Side-chain preferences of a minibinder against a DUF4974 domain-containing protein

The surface covered by the binder ran along a helix of the target, a DUF4974 domain-containing protein from Pseudomonadota. It began with a cluster of arginines, continued over a stretch rich in glycine and leucine, and ended at a neighbouring strand and loops. The binder was a helical protein of 67 residues. All structures and binding outcomes described here were computed rather than measured.

Target sequence: MHQDPAGNRQDNDPLQPYEEALKTRVPSRNELLAEAKAFSARQRRRKQTLAGGLSVLALGVGLWVADPAWRSEEQRTAVGQSKSLLLADGSRVVLNSATVLQVESRLRSRQIELVEGEATFTVAHGPKPFTVRSQGVSVRDIGTTFNVRSDRRGVSVTVLQGAVAVGNATSPEQRLEAGQQMTSTRSSLGLVQAVDADRAIAWQHGKLRFDGTPLQDVLVDIQRYRTAPIRLADPRVTGLRVSGEFDSQAVEALIDLLPSILPVQVSRRPDGSVEVGAR

Starting binder sequence: SEIEELKEKISREAEKLDPELRAFVERVMARIMEAYRNGELDEEPAKMFLYLVLAYVEIQLEEMAEQ

Co-folded model of the target and the binder:
């Protein structure tokens, strides 16, 4: 009658029920490793998502603050050419001979880079700032018509109507009003001078107008209307004064006239270049 | 218009965010829309900023779904 308990083999493994309970209560080594891997993957993915969100915010703020150009368009006139443009914002720009502009559409502003030459700006009223830059000088519109000339003398700004603010990297902005002119460089702002603003835009009517203008400045102005260089060989004639009104499309005749009105001589070389010196 | 459709899409998706984060998104979007309506931004820059807002919202929604 003792065969059932002894035949049951309960002394084979008296811990067998506990082994099953321990297996079900305690995760295996592989289960613990899998849970650790899953936790690490969730943590890593959460950090990547947070970094992505911060990156997008930084990009948005950066683009807003930096206000980069998203579109740029070159406008150019040949020697002897003049042209009139209507910009997308309704502003009018008139380009003189041998002028190069970059029209930059920025995210939150309007900018013109006057690379070389001369242009008159009639700025359309609007909320986006309008700025003309040349040679490190900036001209900010305040509701104006103004002329900008950029050459080896610097940046000359003449206001015909309204006001602008002129500045550079080293000086605070200075206000310029109708009938005023300022010639500035990257390193200094010039003095504000009262001028006949109509003289600054005479080129729009095909005229070069001089009023006691030094010969060296006259020759710089004439150079814009011809390809071959004009050289001033004698510094003693640079200060001779020229007055009068001349046809901008007939600058060769003006050059030939110089010996008749000033104590100079003009030499033309076979390549078309001109030397101006003392008589 | 494409601008208005994008604005409406952002608003619908932002409704799923926490109230504090939704308020932030709505303020940013309102500033962009005001800049566009008053002519401070042209259409293409305005769309670019709105796409950045939408991207931010979608990233935040993905994070919420992983919790």
């Amino acid at each position: 009658m003792h065969q059932d308990p002894a035949g049951n083999r309960q002394d084979n493994d008296p811990l067998q029920p506990y082994e099953e309970a321990l297996k079900t209560r305690v995760p295996s080594r592989n289960e613990l490793l899998a849970e650790a891997k899953a936790f690490s993957a969730r943590q890593r993915r959460r950090k990547q998502t947070l970094a992505g969100g911060l990156s997008v915010l930084a990009l948005g703020v950066g683009l807003w603050v930096a206000d980069p150009a998203w579109r740029s368009e070159e406008q150019r006139t040949a020697v002897g050419q003049s042209k009139s443009l209507l910009l997308a914002d309704g502003s009018r720009v008139v380009l003189n001979s041998a002028t190069v502009l970059q029209v930059e559409s920025r995210l939150r502003s309007r900018q013109i880079e006057l690379v070389e030459g001369e242009a008159t700006f009639t700025v359309a009223h609007g909320p986006k700032p309008f700025t003309v830059r040349s040679q490190g000088v900036s001209v900010r519109d305040i509701g104006t018509t103004f002329n900008v000339r950029s050459d080896r003398r610097g940046v000359s700004v003449t206001v015909l109507q309204g006001a602008v603010a002129v500045g550079n990297a080293t000086s605070p902005e200075q206000r310029l009003e109708a009938g005023q002119q300022m010639t500035s460089t990257r390193s200094s702002l010039g003095l504000v001078q009262a001028v006949d603003a109509d003289r600054a835009i005479a080129w729009q009517h095909g005229k070069l107008r001089f009023d006691g203008t030094p010969l060296q400045d006259v020759l710089v102005d004439i150079q814009r209307y011809r390809t071959a260089p004009i050289r001033l060989a004698d510094p003693r004639v640079t200060g001779l004064r020229v007055s009068g009104e001349f046809d901008s499309q007939a600058v060769e005749a003006l050059i030939d006239l110089l010996p008749s009105i000033l104590p100079v001589q003009v030499s033309r070389r076979p390549d078309g270049s001109v030397e101006v010196g003392a008589r | 218009s494409e601008i208005e459709e994008l604005k409406e899409k952002i608003s619908r998706e932002a409704e799923k965010l926490d109230p504090e984060l939704r308020a932030f998104v709505e303020r940013v979007m309102a500033r962009i829309m005001e800049a566009y309506r008053n002519g401070e931004l042209d259409e293409e820059p305005a769309k670019m900023f709105l796409y950045l807002v939408l991207a931010y919202v979608e990233i935040q929604l993905e994070e919420m779904a992983e919790q």

The first design changed binder arginine 31 to phenylalanine and glutamate 63 to alanine, and it ranked better than the starting sequence. In the binder's second helix, Phe31 lay against target Trp64 as the arginine had, but offered the indole an uncharged aromatic partner. In the third helix, Ala63 still touched target Thr49 but gave up the glutamate's salt bridge to Arg46 and its contact with Leu50. This design alone could not separate the two effects. It became the current lead, and both edits were carried forward.

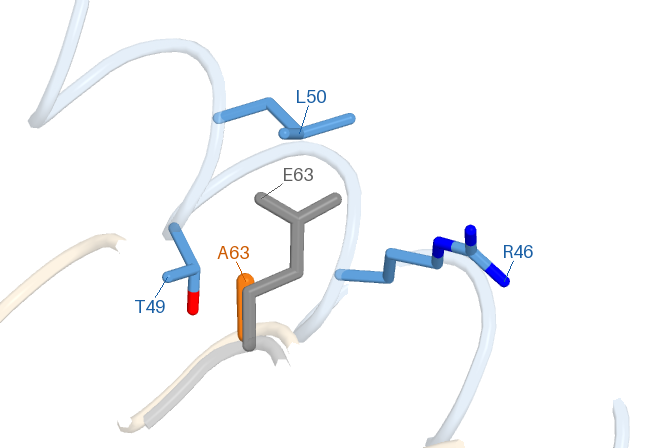
Binder glutamate 63 to alanine near target Arg46, Thr49 and Leu50, with the old side chain in gray, the new one in orange and target residues in blue. Each close-up shows one of several predicted models, with close polar atoms joined by dashes; the text goes by what most predictions agree on, which may be fewer bonds.

Returning binder phenylalanine 31 to arginine lowered the predicted affinity. The arginine made no lasting contact with the target, and binder Leu41 also lost its hold on target Trp64. This reversal isolated the benefit of Phe31, which was retained, and suggested that its ring helped organise a nonpolar cluster around the tryptophan.

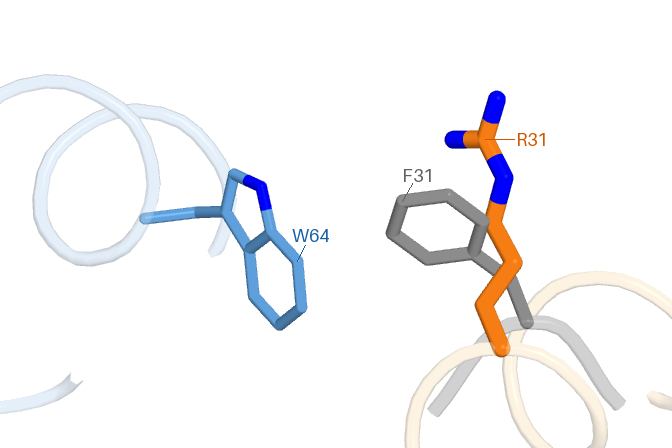
Binder phenylalanine 31 to arginine beside target Trp64.

Changing binder tyrosine 56 to lysine was predicted to be severely damaging. From the third helix, the tyrosine had rested on target Gly53 and Leu57, whereas the variant could not be placed reliably on the target. Glycine leaves a shallow hollow on a helix that a flat ring can cover, and a flexible, charged lysine was probably a poor substitute.

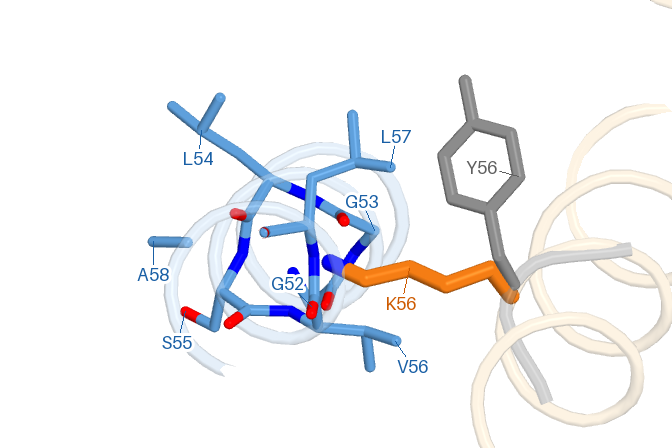
Binder tyrosine 56 to lysine near target Gly53 and Leu57, with the variant laid onto the earlier pose.

The next design combined binder phenylalanine 49 to methionine with glutamate 62 to aspartate, and computed binding went down sharply. In the current lead, Phe49 sat among target Leu63, Trp64 and Leu107, while Glu62, further along the same helix, paired with target Arg45. No dependable complex emerged for the variant. The loss of the ring, the shorter reach of the acid, or both could have been responsible.

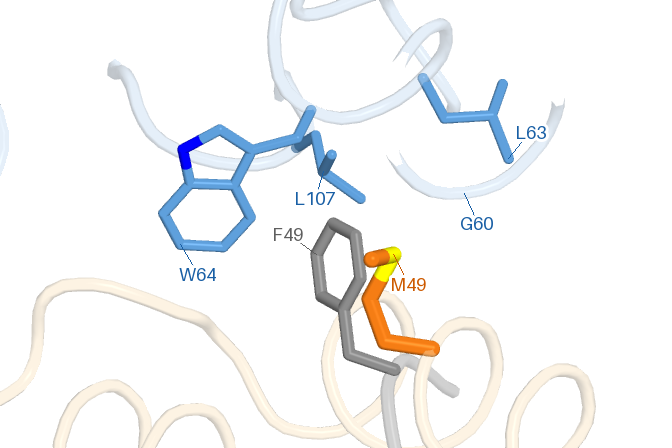
Binder phenylalanine 49 to methionine among target Leu63, Trp64 and Leu107.

With leucine 52 changed to phenylalanine, the binder was predicted to bind worse. This third-helix position exchanged its contact with target Val56 for contacts with target Leu59 and Leu63. The larger ring may have fitted poorly over the valine, and its new partners did not appear to compensate.

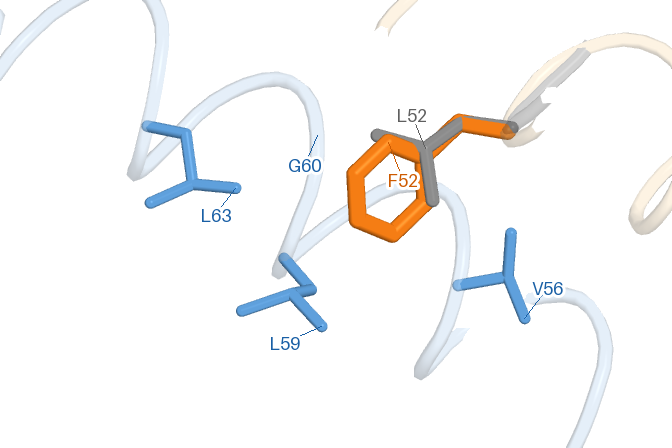
Binder leucine 52 to phenylalanine near target Val56, Leu59 and Leu63.

The edit of binder glutamine 60 to tyrosine ranked far worse. The glutamine, also in the third helix, had only grazed target Gly53, yet with tyrosine the binding mode became uncertain. So marginal a contact did not explain the loss, although there may have been too little room for a rigid ring.

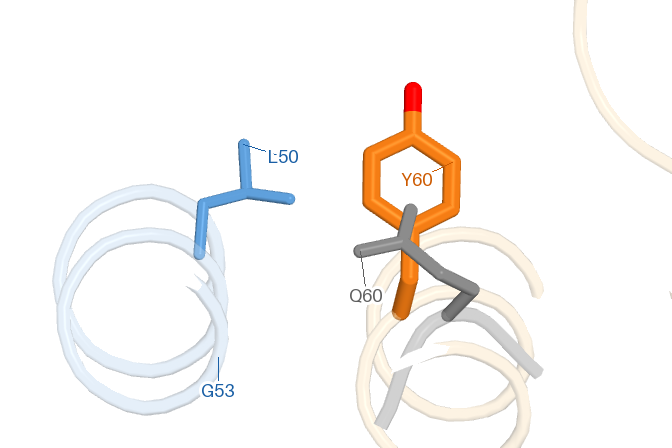
Binder glutamine 60 to tyrosine near target Leu50 and Gly53.

When binder phenylalanine 24 was changed to tyrosine, predicted affinity decreased steeply. Phe24 had reached from the second helix to target Leu57, and the variant had no well-defined position on the target. The only addition was a hydroxyl group, which may have been crowded or left without a hydrogen-bonding partner in these nonpolar surroundings.

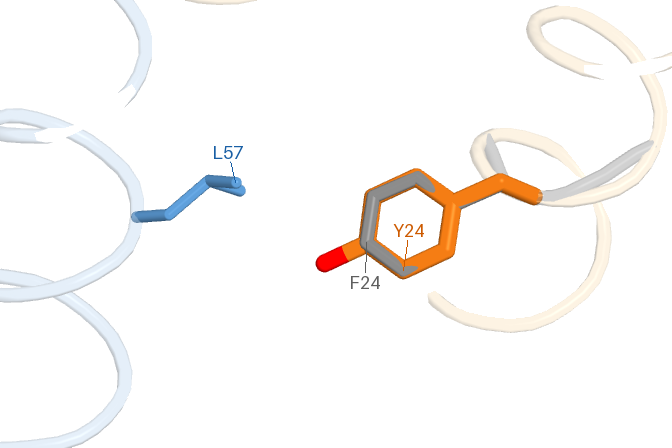
Binder phenylalanine 24 to tyrosine beside target Leu57, with the variant laid onto the earlier pose.

A design pairing binder glutamate 40 to aspartate with glutamate 62 to tyrosine was predicted to bind much worse. Glu40, in the loop before the third helix, had leaned on target Pro127, and Glu62 had formed a salt bridge with target Arg45 that tyrosine could not reproduce. The modelled complex was too uncertain to interpret. Both designs that altered Glu62 had fared badly, but each contained another edit, so its importance remained unresolved.

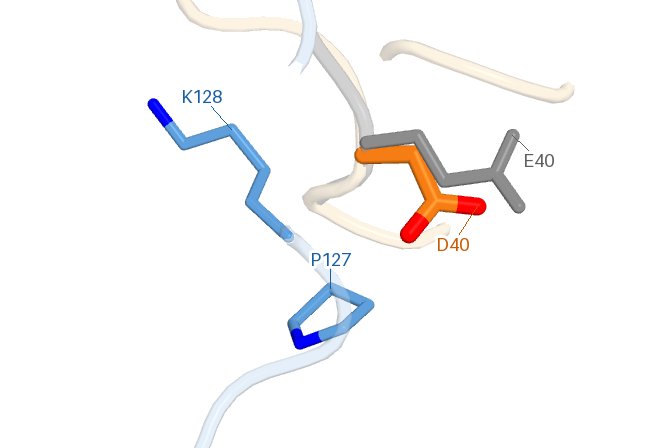
Binder glutamate 40 to aspartate near target Pro127 and Lys128, with the variant laid onto the earlier pose.

Changing binder glutamate 44 to proline was predicted to be advantageous. Both residues lay against target Trp70 from the start of the third helix, and the gain came even though binder Leu41 lost contact with target Arg108. Proline is readily accommodated in the first turn of a helix, and its nonpolar ring plausibly suited the indole better than a carboxylate did. This design became the current lead.

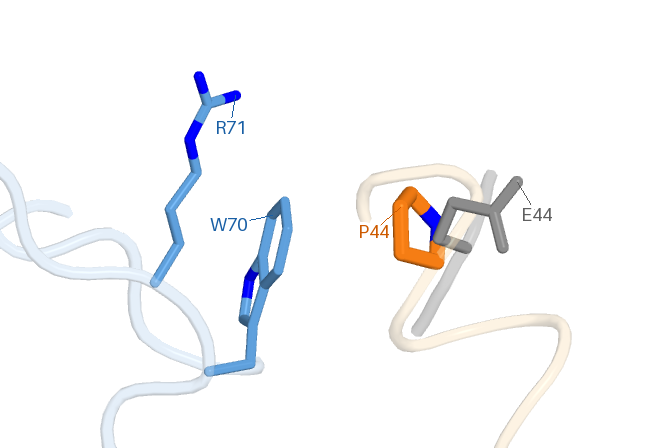
Binder glutamate 44 to proline near target Trp70 and Arg71.

A further edit at that position, proline 44 to phenylalanine, left computed binding essentially unchanged. The phenyl ring also met target Trp70, which suggested that a nonpolar surface mattered more here than the rigidity of proline. The current lead kept Pro44.

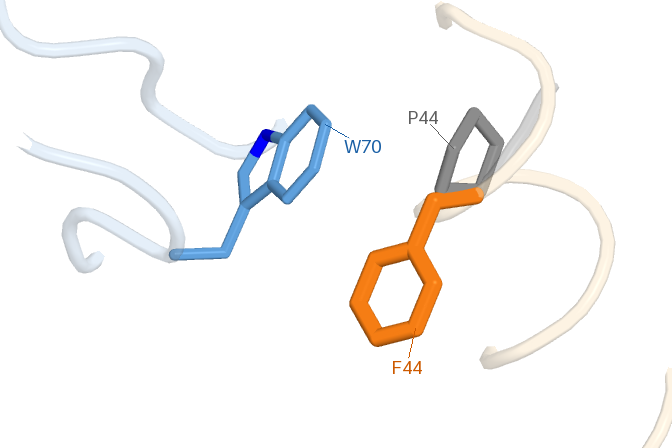
Binder proline 44 to phenylalanine beside target Trp70.

Replacing binder alanine 35 with aspartate caused a large drop in predicted affinity. Either side chain only brushed target Trp64 from the second helix, while far away binder Gln67 lost its contact with target Arg46. These small differences hardly accounted for the result, but a charge at the edge of the nonpolar cluster may have been costly to shield from water.

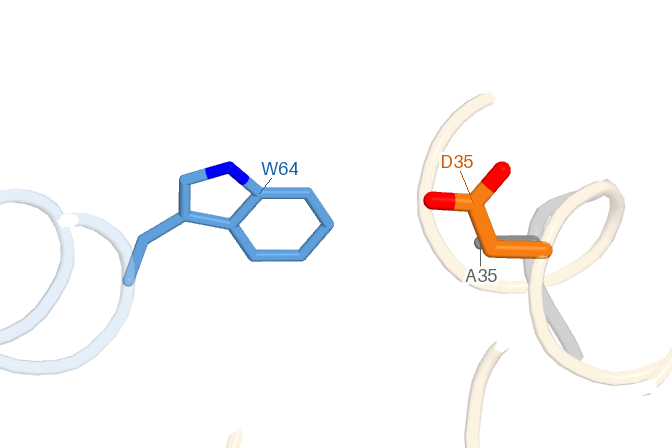
Binder alanine 35 to aspartate beside target Trp64.

Binder phenylalanine 24 to isoleucine, together with leucine 41 to lysine, ranked far below the current lead. The original residues had covered target Leu57 and Trp64 respectively, and no convincing arrangement was found without them. Isoleucine may have fitted less well than the ring, and lysine brought a charge to the loop beside the tryptophan, but the blame could not be divided between them.

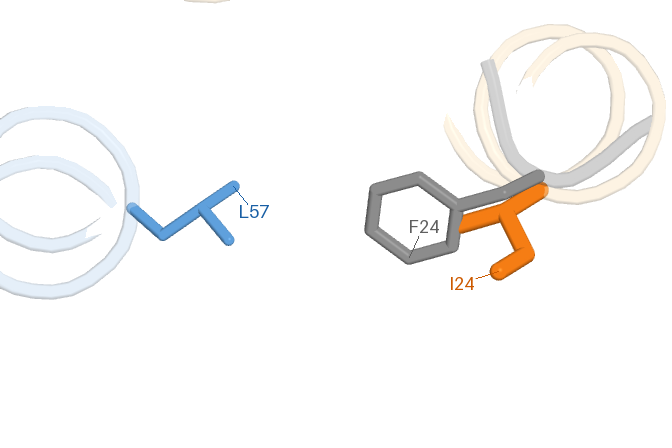
Binder phenylalanine 24 to isoleucine beside target Leu57, with the variant laid onto the earlier pose.

The combination of binder alanine 35 to valine and glutamate 66 to aspartate was predicted to be tolerated, with no clear change in rank. Val35 made fuller contact with target Trp64. Near the binder's C-terminus, Asp66 preserved the salt bridge to target Arg45 but lost the hydrogen bond to Thr49, and binder Gln67 parted from target Arg46. A gain and a loss may have cancelled, or both edits may have been neutral. Neither was carried forward.

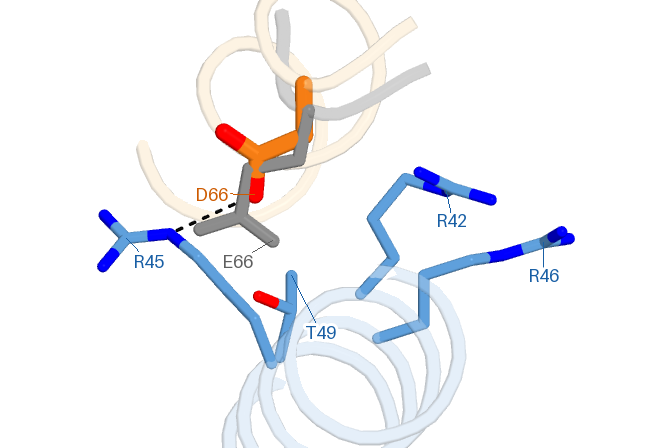
Binder glutamate 66 to aspartate near target Arg45, Arg46 and Thr49.

The design changing binder alanine 55 to leucine ranked about level with the current lead. The alanine, in the third helix, had no persistent partner on the target, whereas the leucine reached target Val56. The added contact brought no evident benefit, perhaps because binder Leu52 already covered that valine, and the edit was not kept.

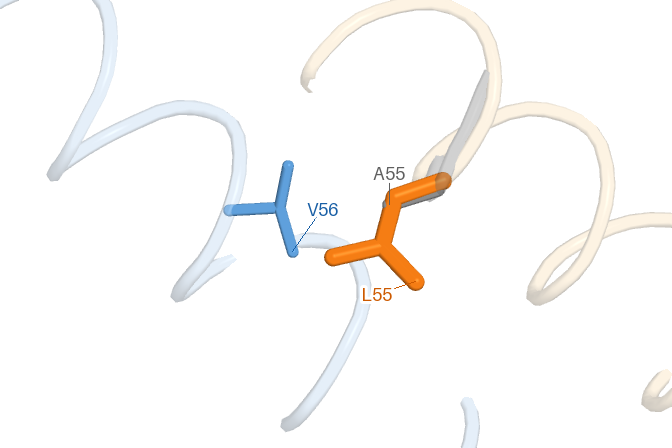
Binder alanine 55 to leucine beside target Val56.

The best design overall therefore carried arginine 31 to phenylalanine, glutamate 44 to proline and glutamate 63 to alanine. It ranked far better than the starting binder, and its interface was modelled with confidence.

Final binder sequence: SEIEELKEKISREAEKLDPELRAFVERVMAFIMEAYRNGELDEPPAKMFLYLVLAYVEIQLEAMAEQ

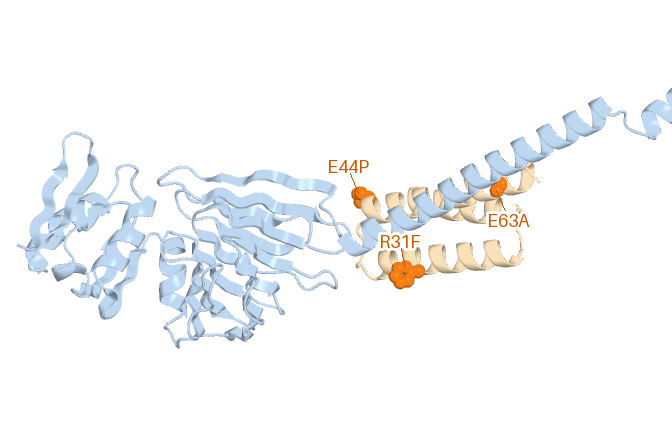
The whole final complex, with the target in pale blue, the binder in pale orange and the side chains that differ from the start as orange spheres.

Taken together, the predictions favored a closely fitted, nonpolar face on the binder. Its preferred side chains were Phe31 against target Trp64, proline or phenylalanine at position 44 against target Trp70, Tyr56 over target Gly53 and Leu57, Phe24 on target Leu57, and Leu52 on target Val56. Binder Leu41, Pro45, Met48, Phe49 and Ile59 completed this face, though none was tested alone. At the margins, binder Asp42 and Glu66 paired with target Lys128 and Arg45, but the value of these salt bridges was not isolated. The predictions argued against charged residues at binder positions 31, 35, 44 and 56, an added hydroxyl at position 24, and aromatic rings at positions 52 and 60.